Designing a minibinder against an archaeal acetolactate synthase small subunit

An exposed strand edge beside a helix poses a mixed chemical problem: backbone groups need hydrogen-bond partners, nonpolar side chains need cover, and nearby charges must be accommodated. The target here, the acetolactate synthase small subunit of a Nitrososphaerota archaeon, presents such a site. A 65-residue minibinder meets it mainly with its second helix and second strand.

Target sequence: MTALKILSVLVENKPGTLFRVTHMIRLMRLNIEGLTCGVTNGGDRSRITMTVNGDDATLDFLAKQLSKVIDVYEAQTYSPEEVTARELALVKLNLSSVSHLDDRRLQGARIVETSDRSITVEIIGTPSEIDRFIHRFDRSQILELARTGTTAVPKG

Starting binder: GGPTRLVVSYPEDKLTPEELAQFRELERKYQAIPNPTQEEKNEAIFEFAELALEFPVNGSIRFVN

Structure prediction before any mutation:
Amino acid sequence: MTALKILSVLVENKPGTLFRVTHMIRLMRLNIEGLTCGVTNGGDRSRITMTVNGDDATLDFLAKQLSKVIDVYEAQTYSPEEVTARELALVKLNLSSVSHLDDRRLQGARIVETSDRSITVEIIGTPSEIDRFIHRFDRSQILELARTGTTAVPKG
Amino acid sequence: GGPTRLVVSYPEDKLTPEELAQFRELERKYQAIPNPTQEEKNEAIFEFAELALEFPVNGSIRFVN
């Protein structure tokens, strides 16, 4: 249905900046799928990466407004093809749900642990690639799921 | 598809007990909502961002189906 967009904001780690940025984003009433926050520049700054559904005009307006906020160093929107995006997931599966360690549903994943009752795999990929992997299994087959969230850098 | 699931990540080893409690309270609050509205999802995400920037720490929050 929707092509997700990426909003990337680089901010100073100050209390006032925090409230101004989140307040402005709240006003736009976006459909937000997720957010990743990464501390950078020796701890002085953070990069916020948001995955959102929104039209280009709304997101471009928001990026321009955020760029005017004191202690916001960058605010940019990207379409998915403009970034390199990655996420890591760990999926613990019921061992009875996997026919063999060669099960074709495990393609693209790295086996990182097995036990008497479970097999744990690591997936690194785009959010869509991870979603597709997870959807190969029923919820009853998945014992545990952990995902890091999406991080992204612009291409080029 | 299935019910919406909240997935949150934050570095427990970098947080004081008080800071950790705030992240766990946020998690409990929003995990208790079956089928959250988009507004509820957005608010969880904003509350998370405010905590992560305040402490500051790495972290992520996402709702998945």
């Amino acid at each position: 249905m929707t092509a997700l967009k990426i909003l990337s904001v680089l901010v100073e780690n100050k209390p006032g900046t925090l409230f101004r940025v989140t307040h402005m984003i709240r006003l736009m009433r976006l459909n937000i799928e997720g957010l990743t926050c990464g501390v950078t520049n020796g701890g002085d700054r953070s990069r916020i990466t948001m995955t959102v559904n929104g039209d280009d005009a709304t997101l471009d307006f928001l990026a321009k407004q955020l760029s005017k906020v004191i202690d916001v160093y960058e605010a940019q929107t990207y379409s998915p093809e403009e970034v390199t995006a990655r996420e890591l997931a760990l999926v613990k599966l019921n061992l009875s749900s996997v026919s063999h360690l060669d099960d074709r549903r495990l393609q693209g994943a790295r086996i990182v642990e097995t036990s008497d009752r479970s097999i744990t795999v690591e997936i690194i990929g785009t959010p869509s690639e991870i979603d597709r992997f997870i959807h190969r299994f029923d919820r009853s087959q998945i014992l545990e799921l952990a995902r890091t969230g999406t991080t992204a850098v612009p291409k080029g | 598809g299935g019910p919406t699931r909240l997935v949150v990540s934050y570095p427990e080893d970098k947080l004081t007990p008080e800071e950790l409690a705030q992240f766990r309270e946020l998690e409990r609050k929003y995990q208790a909502i079956p089928n959250p509205t988009q507004e509820e999802k957005n608010e969880a995400i904003f509350e998370f961002a405010e905590l992560a920037l305040e402490f500051p720490v790495n972290g992520s929050i996402r709702f998945v189906n």

Every structure and every effect on binding described here comes from computation, not experiment. Each step makes changes to the running best binder, which at first is the starting design.

Step 1 sets Q38W+N58D against the running best, and predicted binding is weaker. Binder Q38 hydrogen-bonds to the backbone of target I32, and binder N58 to that of target V39. Tryptophan lies against target R29 and N31 without that bond, while aspartate only grazes target C37 through V39. Losing these backbone bonds probably outweighs a new salt bridge from binder K41 to target E33.

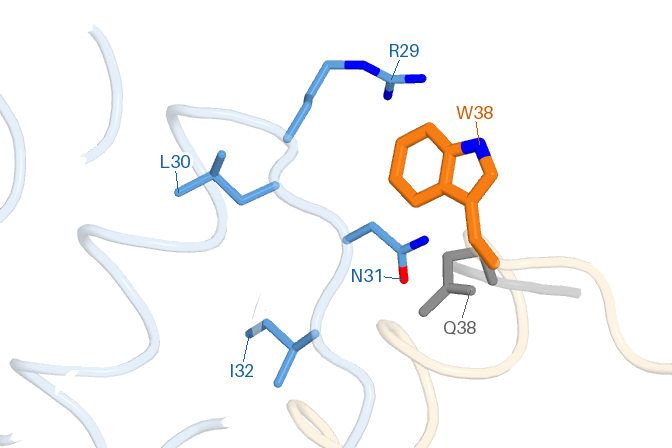
Q38W near target R29, N31 and I32, with the old side chain gray, the new one orange and target residues blue. These views use one predicted model apiece and draw its polar contacts as dashes; only those that persist from model to model count as bonds in the text.

Step 2 enters F63Y, and predicted binding stays about the same. Either residue pairs with target E33 through a backbone-to-backbone hydrogen bond, which does not involve the added hydroxyl. The running best keeps F63.

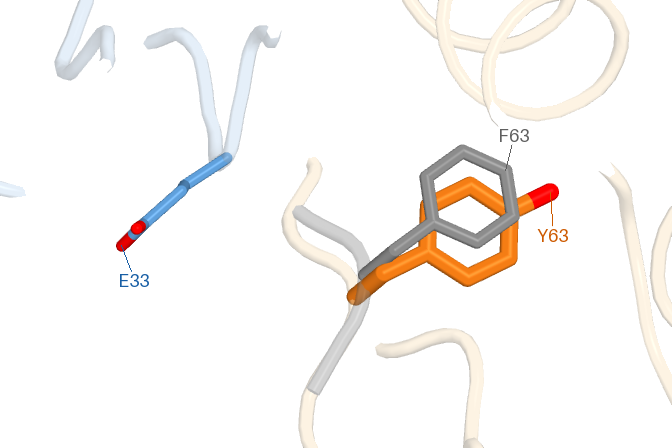
F63Y beside target E33.

In step 3, should the binder carry S60F+R62D, its affinity is expected to fall. Phenylalanine touches target T36 and T148 but lacks serine's hydrogen bond to the T148 backbone. Aspartate rests against target G149, giving up arginine's salt bridge with target D131 and its contact with target R147. These losses may cost more than is saved by removing a positive charge near R147, though the changes are not tested separately.

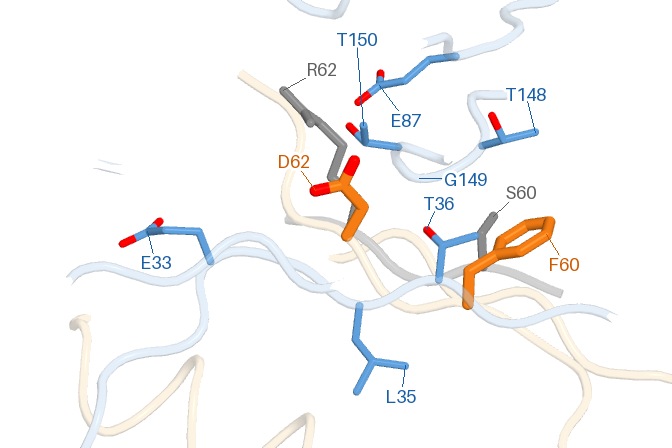
S60F+R62D among target T36, E87, T148 and G149.

Step 4 tries Q38H+F46E on the target: a probable impairment, as modelled. Histidine hydrogen-bonds to target N31 in place of the I32 backbone. Binder F46 covers target I25, R26 and I32, whereas glutamate shifts toward target F19 and T22 and takes over the salt bridge that binder E50 had with R26. Nonpolar cover seems to be traded for a charge pairing the binder already had.

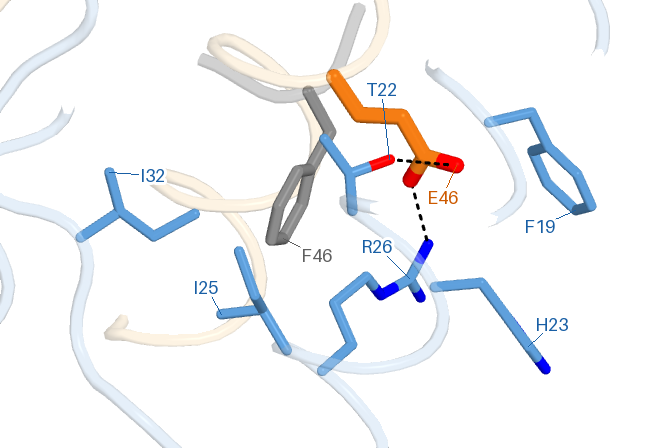
F46E with target F19, T22, I25, R26 and I32.

Next to the running best, the E50Q+S60F variant of step 5 is predicted to bind better. Glutamine only brushes target L18, giving up glutamate's hydrogen bond to target T22 and salt bridge with target R26. Binder F60 spreads across target T36 and R147 through G149, and binder R62 now hydrogen-bonds to the T148 backbone, as serine did before. Broader cover with that backbone still satisfied could explain the contrast with step 3, although E50Q may also contribute. Both changes are carried forward.

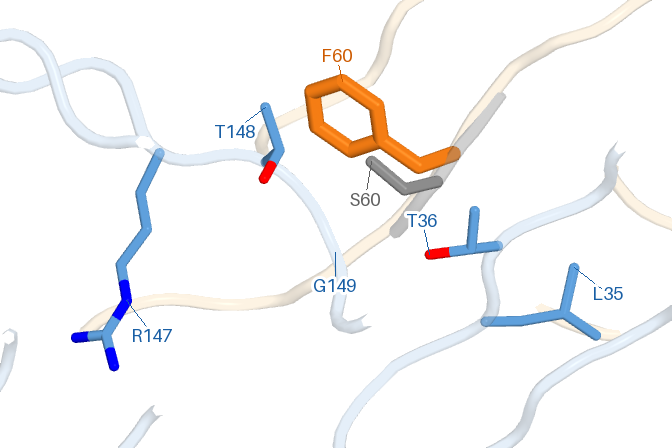
S60F with target T36, R147, T148 and G149.

Step 6 compares I45T+A49S with the running best: weaker in the prediction. Threonine still meets target I32 and L35, and serine still meets L35. Both bring hydroxyl groups against hydrocarbon, where they probably shed water without finding a replacement partner.

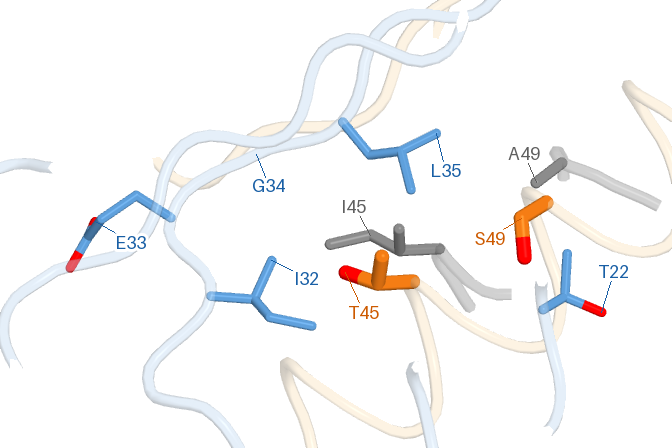
I45T+A49S facing target T22, I32 and L35.

Step 7 brings in I45V+G59A, and computed binding deteriorates. The shorter valine retains contact with target I32 and L35, and alanine preserves the backbone pairing with target C37, but binder F48 loses touch with L35. Thinner packing, or a methyl group where the backbone prefers glycine, could be responsible; the contacts do not settle it.

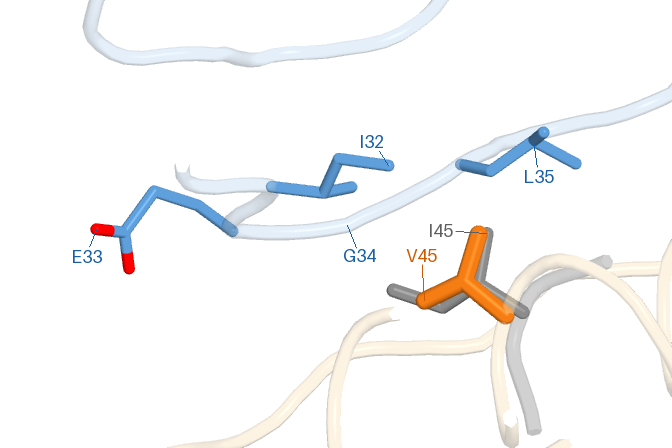
I45V beside target I32 through L35.

With N42E+F60S in step 8, affinity is predicted to drop. Binder N42 hydrogen-bonds to the backbone of target L30 and I32, while glutamate keeps only the I32 bond. Serine bonds to the backbone of target R147 and T148 but lacks the ring's broad cover, and binder E43 loses its salt bridge with target R26. Either change could account for the decline.

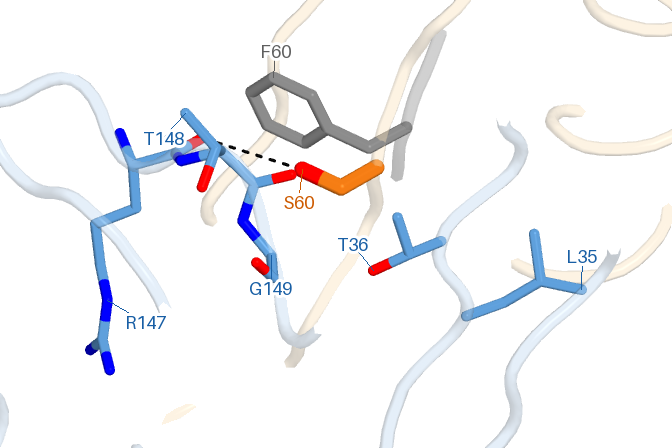
F60S near target T36, R147, T148 and G149.

Step 9 puts G1L+I45M on the target: a probable improvement, by computation. Binder position 1 goes from a faint contact with target R139 to no lasting contact. Methionine keeps isoleucine's contacts with target I32 and L35 and also reaches E33 and G34 between them. A flexible chain lying along the strand is a plausible benefit, but the pair does not isolate it. Both changes join the running best.

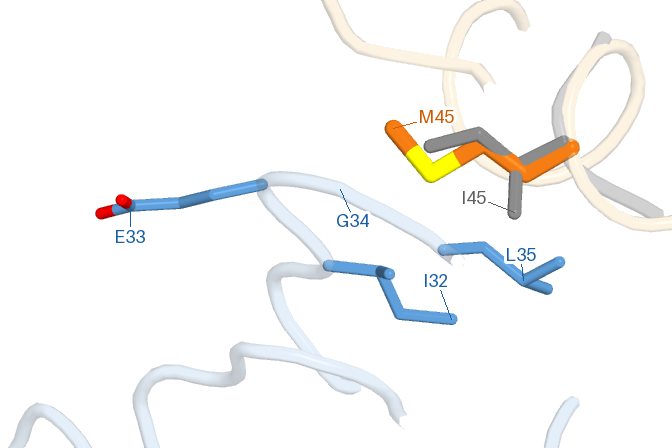
I45M alongside target I32, E33, G34 and L35.

Beside the running best, the N42D+F63H variant of step 10 is predicted to bind far worse. Aspartate lacks asparagine's side-chain hydrogen-bond donor, and the bond to the target L30 backbone disappears, as does the bond from binder Q38 to target I32. Histidine pairs through its backbone with target E33, which binder F63 now only skims. A negative charge beside backbone carbonyls is a likely cost, though histidine may share the blame.

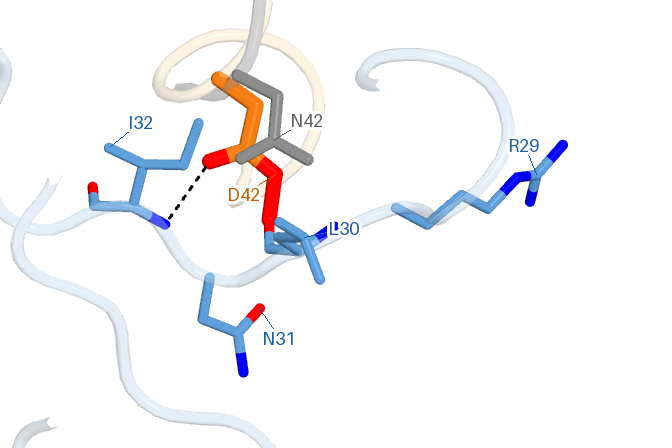
N42D near target R29, L30, N31 and I32.

Step 11 weighs R5D+N42L against the running best, and modelled binding is weaker. Neither residue at binder position 5 holds a steady target contact. Leucine still leans on target I32, but its side chain cannot bond to the L30 or I32 backbone, and binder Q38 again loses its bond. Taken with steps 8 and 10, this suggests that position 42 needs its amide, although each replacement comes with another change.

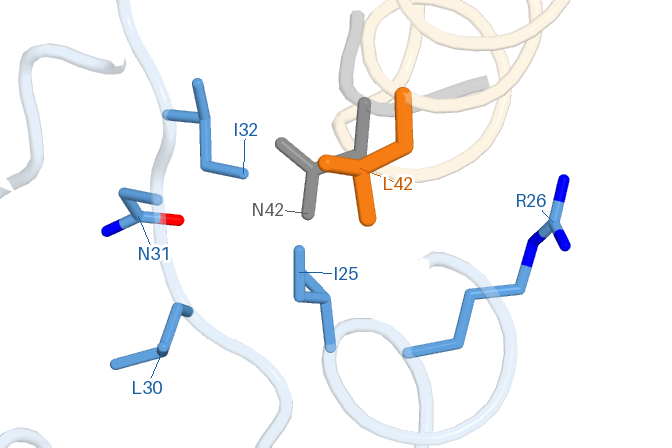
N42L among target I25, R26, L30 and I32.

If the binder takes A49Y+F60M, as in step 12, its expected affinity falls sharply. Binder A49 sits against target L18 and L35, and tyrosine extends further to target V21, T22 and I48. Meanwhile binder L53 loses target V11, S46 and I48, and methionine at position 60 lacks the ring's contact with target T148. The tyrosine may crowd its neighbor out of a closely fitted groove, so touching more residues need not mean fitting better.

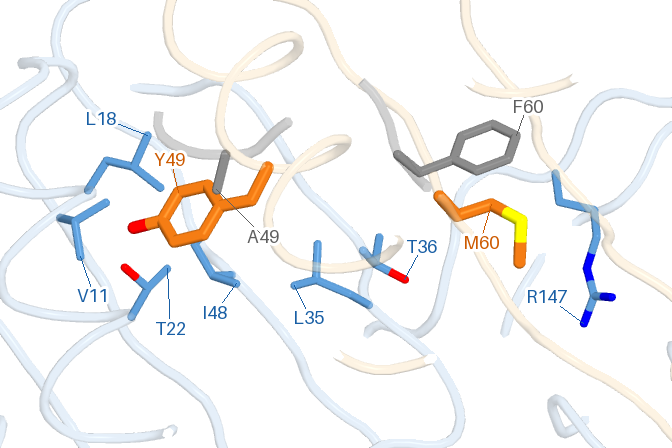
A49Y+F60M with target L18, T22, L35, T36, I48 and R147.

Step 13 tests M45R+F46E on the target: a severe predicted impairment. In the running best, binder M45 lines target I32 through L35, and binder F46 covers target T22, I25, R26 and I32. The variant cannot be placed reliably on the target, so its contacts are unknown. Burying charges on this largely nonpolar patch is a likely obstacle.

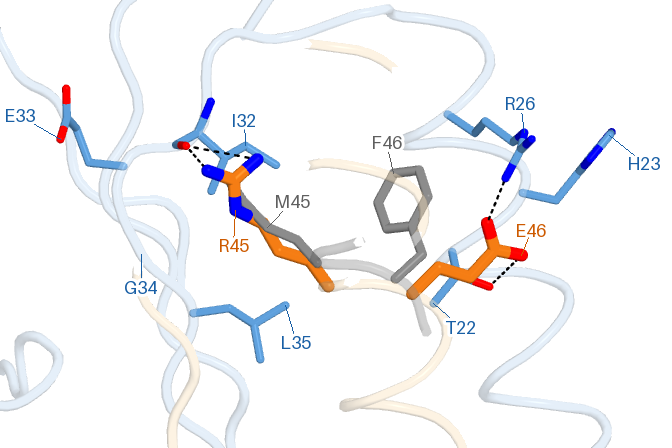
M45R+F46E shown with target T22, R26, I32 and L35.

Compared with the running best, the L53V variant of step 14 binds better in the prediction. Valine keeps leucine's contacts with target V11, L18 and I48 and exchanges target S46 for N13. Binder F48 regains target L35, and binder P56 regains target N13. The shorter side chain may let the helix seat more closely. This lone change earns the credit and is carried forward.

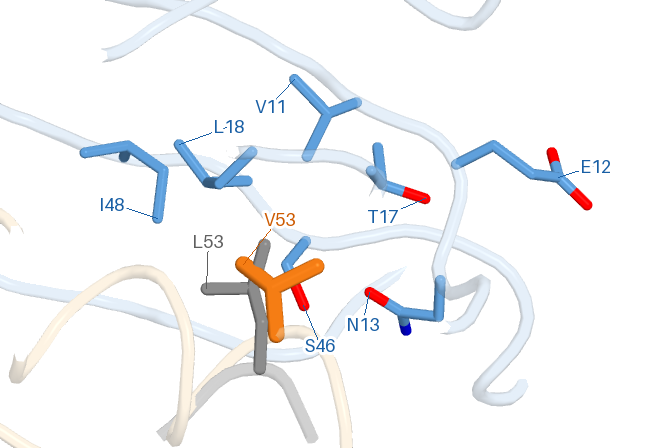
L53V among target V11, N13, L18, S46 and I48.

Step 15 matches V7W+F46L against the running best: roughly equivalent in predicted binding. Binder V7 scarcely reaches target R147, while tryptophan rests on target L145 and A146. Leucine touches target T22, I25, R26 and I32 just as phenylalanine does. Nonpolar bulk may therefore matter more than aromaticity at position 46, unless the changes offset each other. Neither is kept.

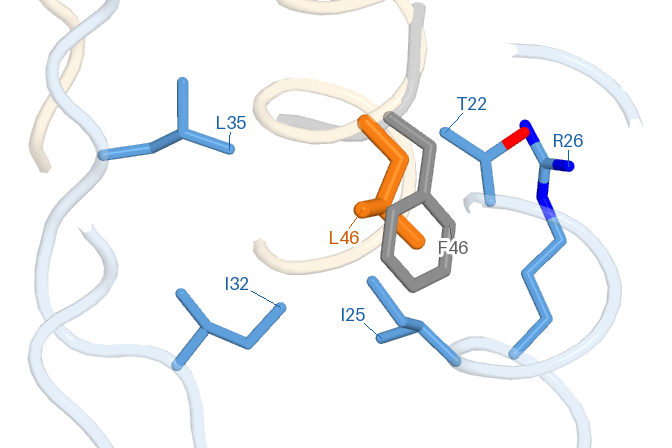
F46L facing target T22, I25, R26 and I32.

Step 16 enters M45I, and computed binding persists about unchanged. Isoleucine holds target I32 and L35 while giving up E33 and G34. Methionine's extra reach thus seems to matter little, at least with binder V53 present, which cautions against crediting it alone for step 9. The running best keeps M45.

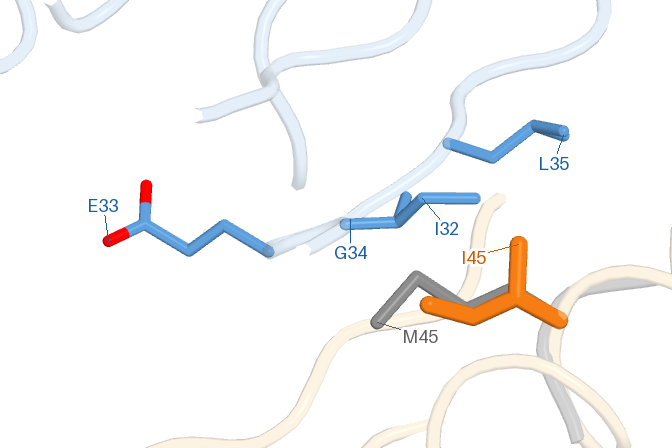
M45I beside target I32 through L35.

The best design overall is the one from step 14. It carries G1L+I45M+E50Q+L53V+S60F, has a confidently modelled interface, and is predicted to bind far better than the starting design.

Final binder: LGPTRLVVSYPEDKLTPEELAQFRELERKYQAIPNPTQEEKNEAMFEFAQLAVEFPVNGFIRFVN

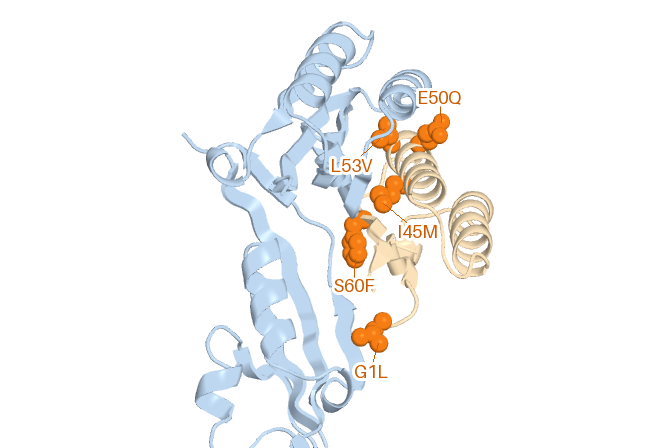
The whole final complex, with the target pale blue, the binder pale orange and side chains that differ from the start as orange spheres.

The predictions favor a binder that satisfies the target's exposed backbone and covers the nonpolar surface beside it. Binder G59 and I61 pair with the backbone of target C37 and L35, while the amide residues Q38, N42 and N58 bond to the target backbone at either end of that strand. Along the binder helix, the favored side chains are methionine or isoleucine at 45, phenylalanine or perhaps leucine at 46, a small alanine at 49, and valine over leucine at 53. Near target T36 and R147 through G149, they favor binder F60 with R62 retained, a combination seen together with Q50.

The predictions disfavor replacing those backbone-bonding amides, putting hydroxyls or charges against target I25, I32 and L35, and adding bulk at binder position 49. These warnings rest on paired changes, so they are firmest where the pattern recurs, as with losing binder N42 or placing glutamate at binder position 46.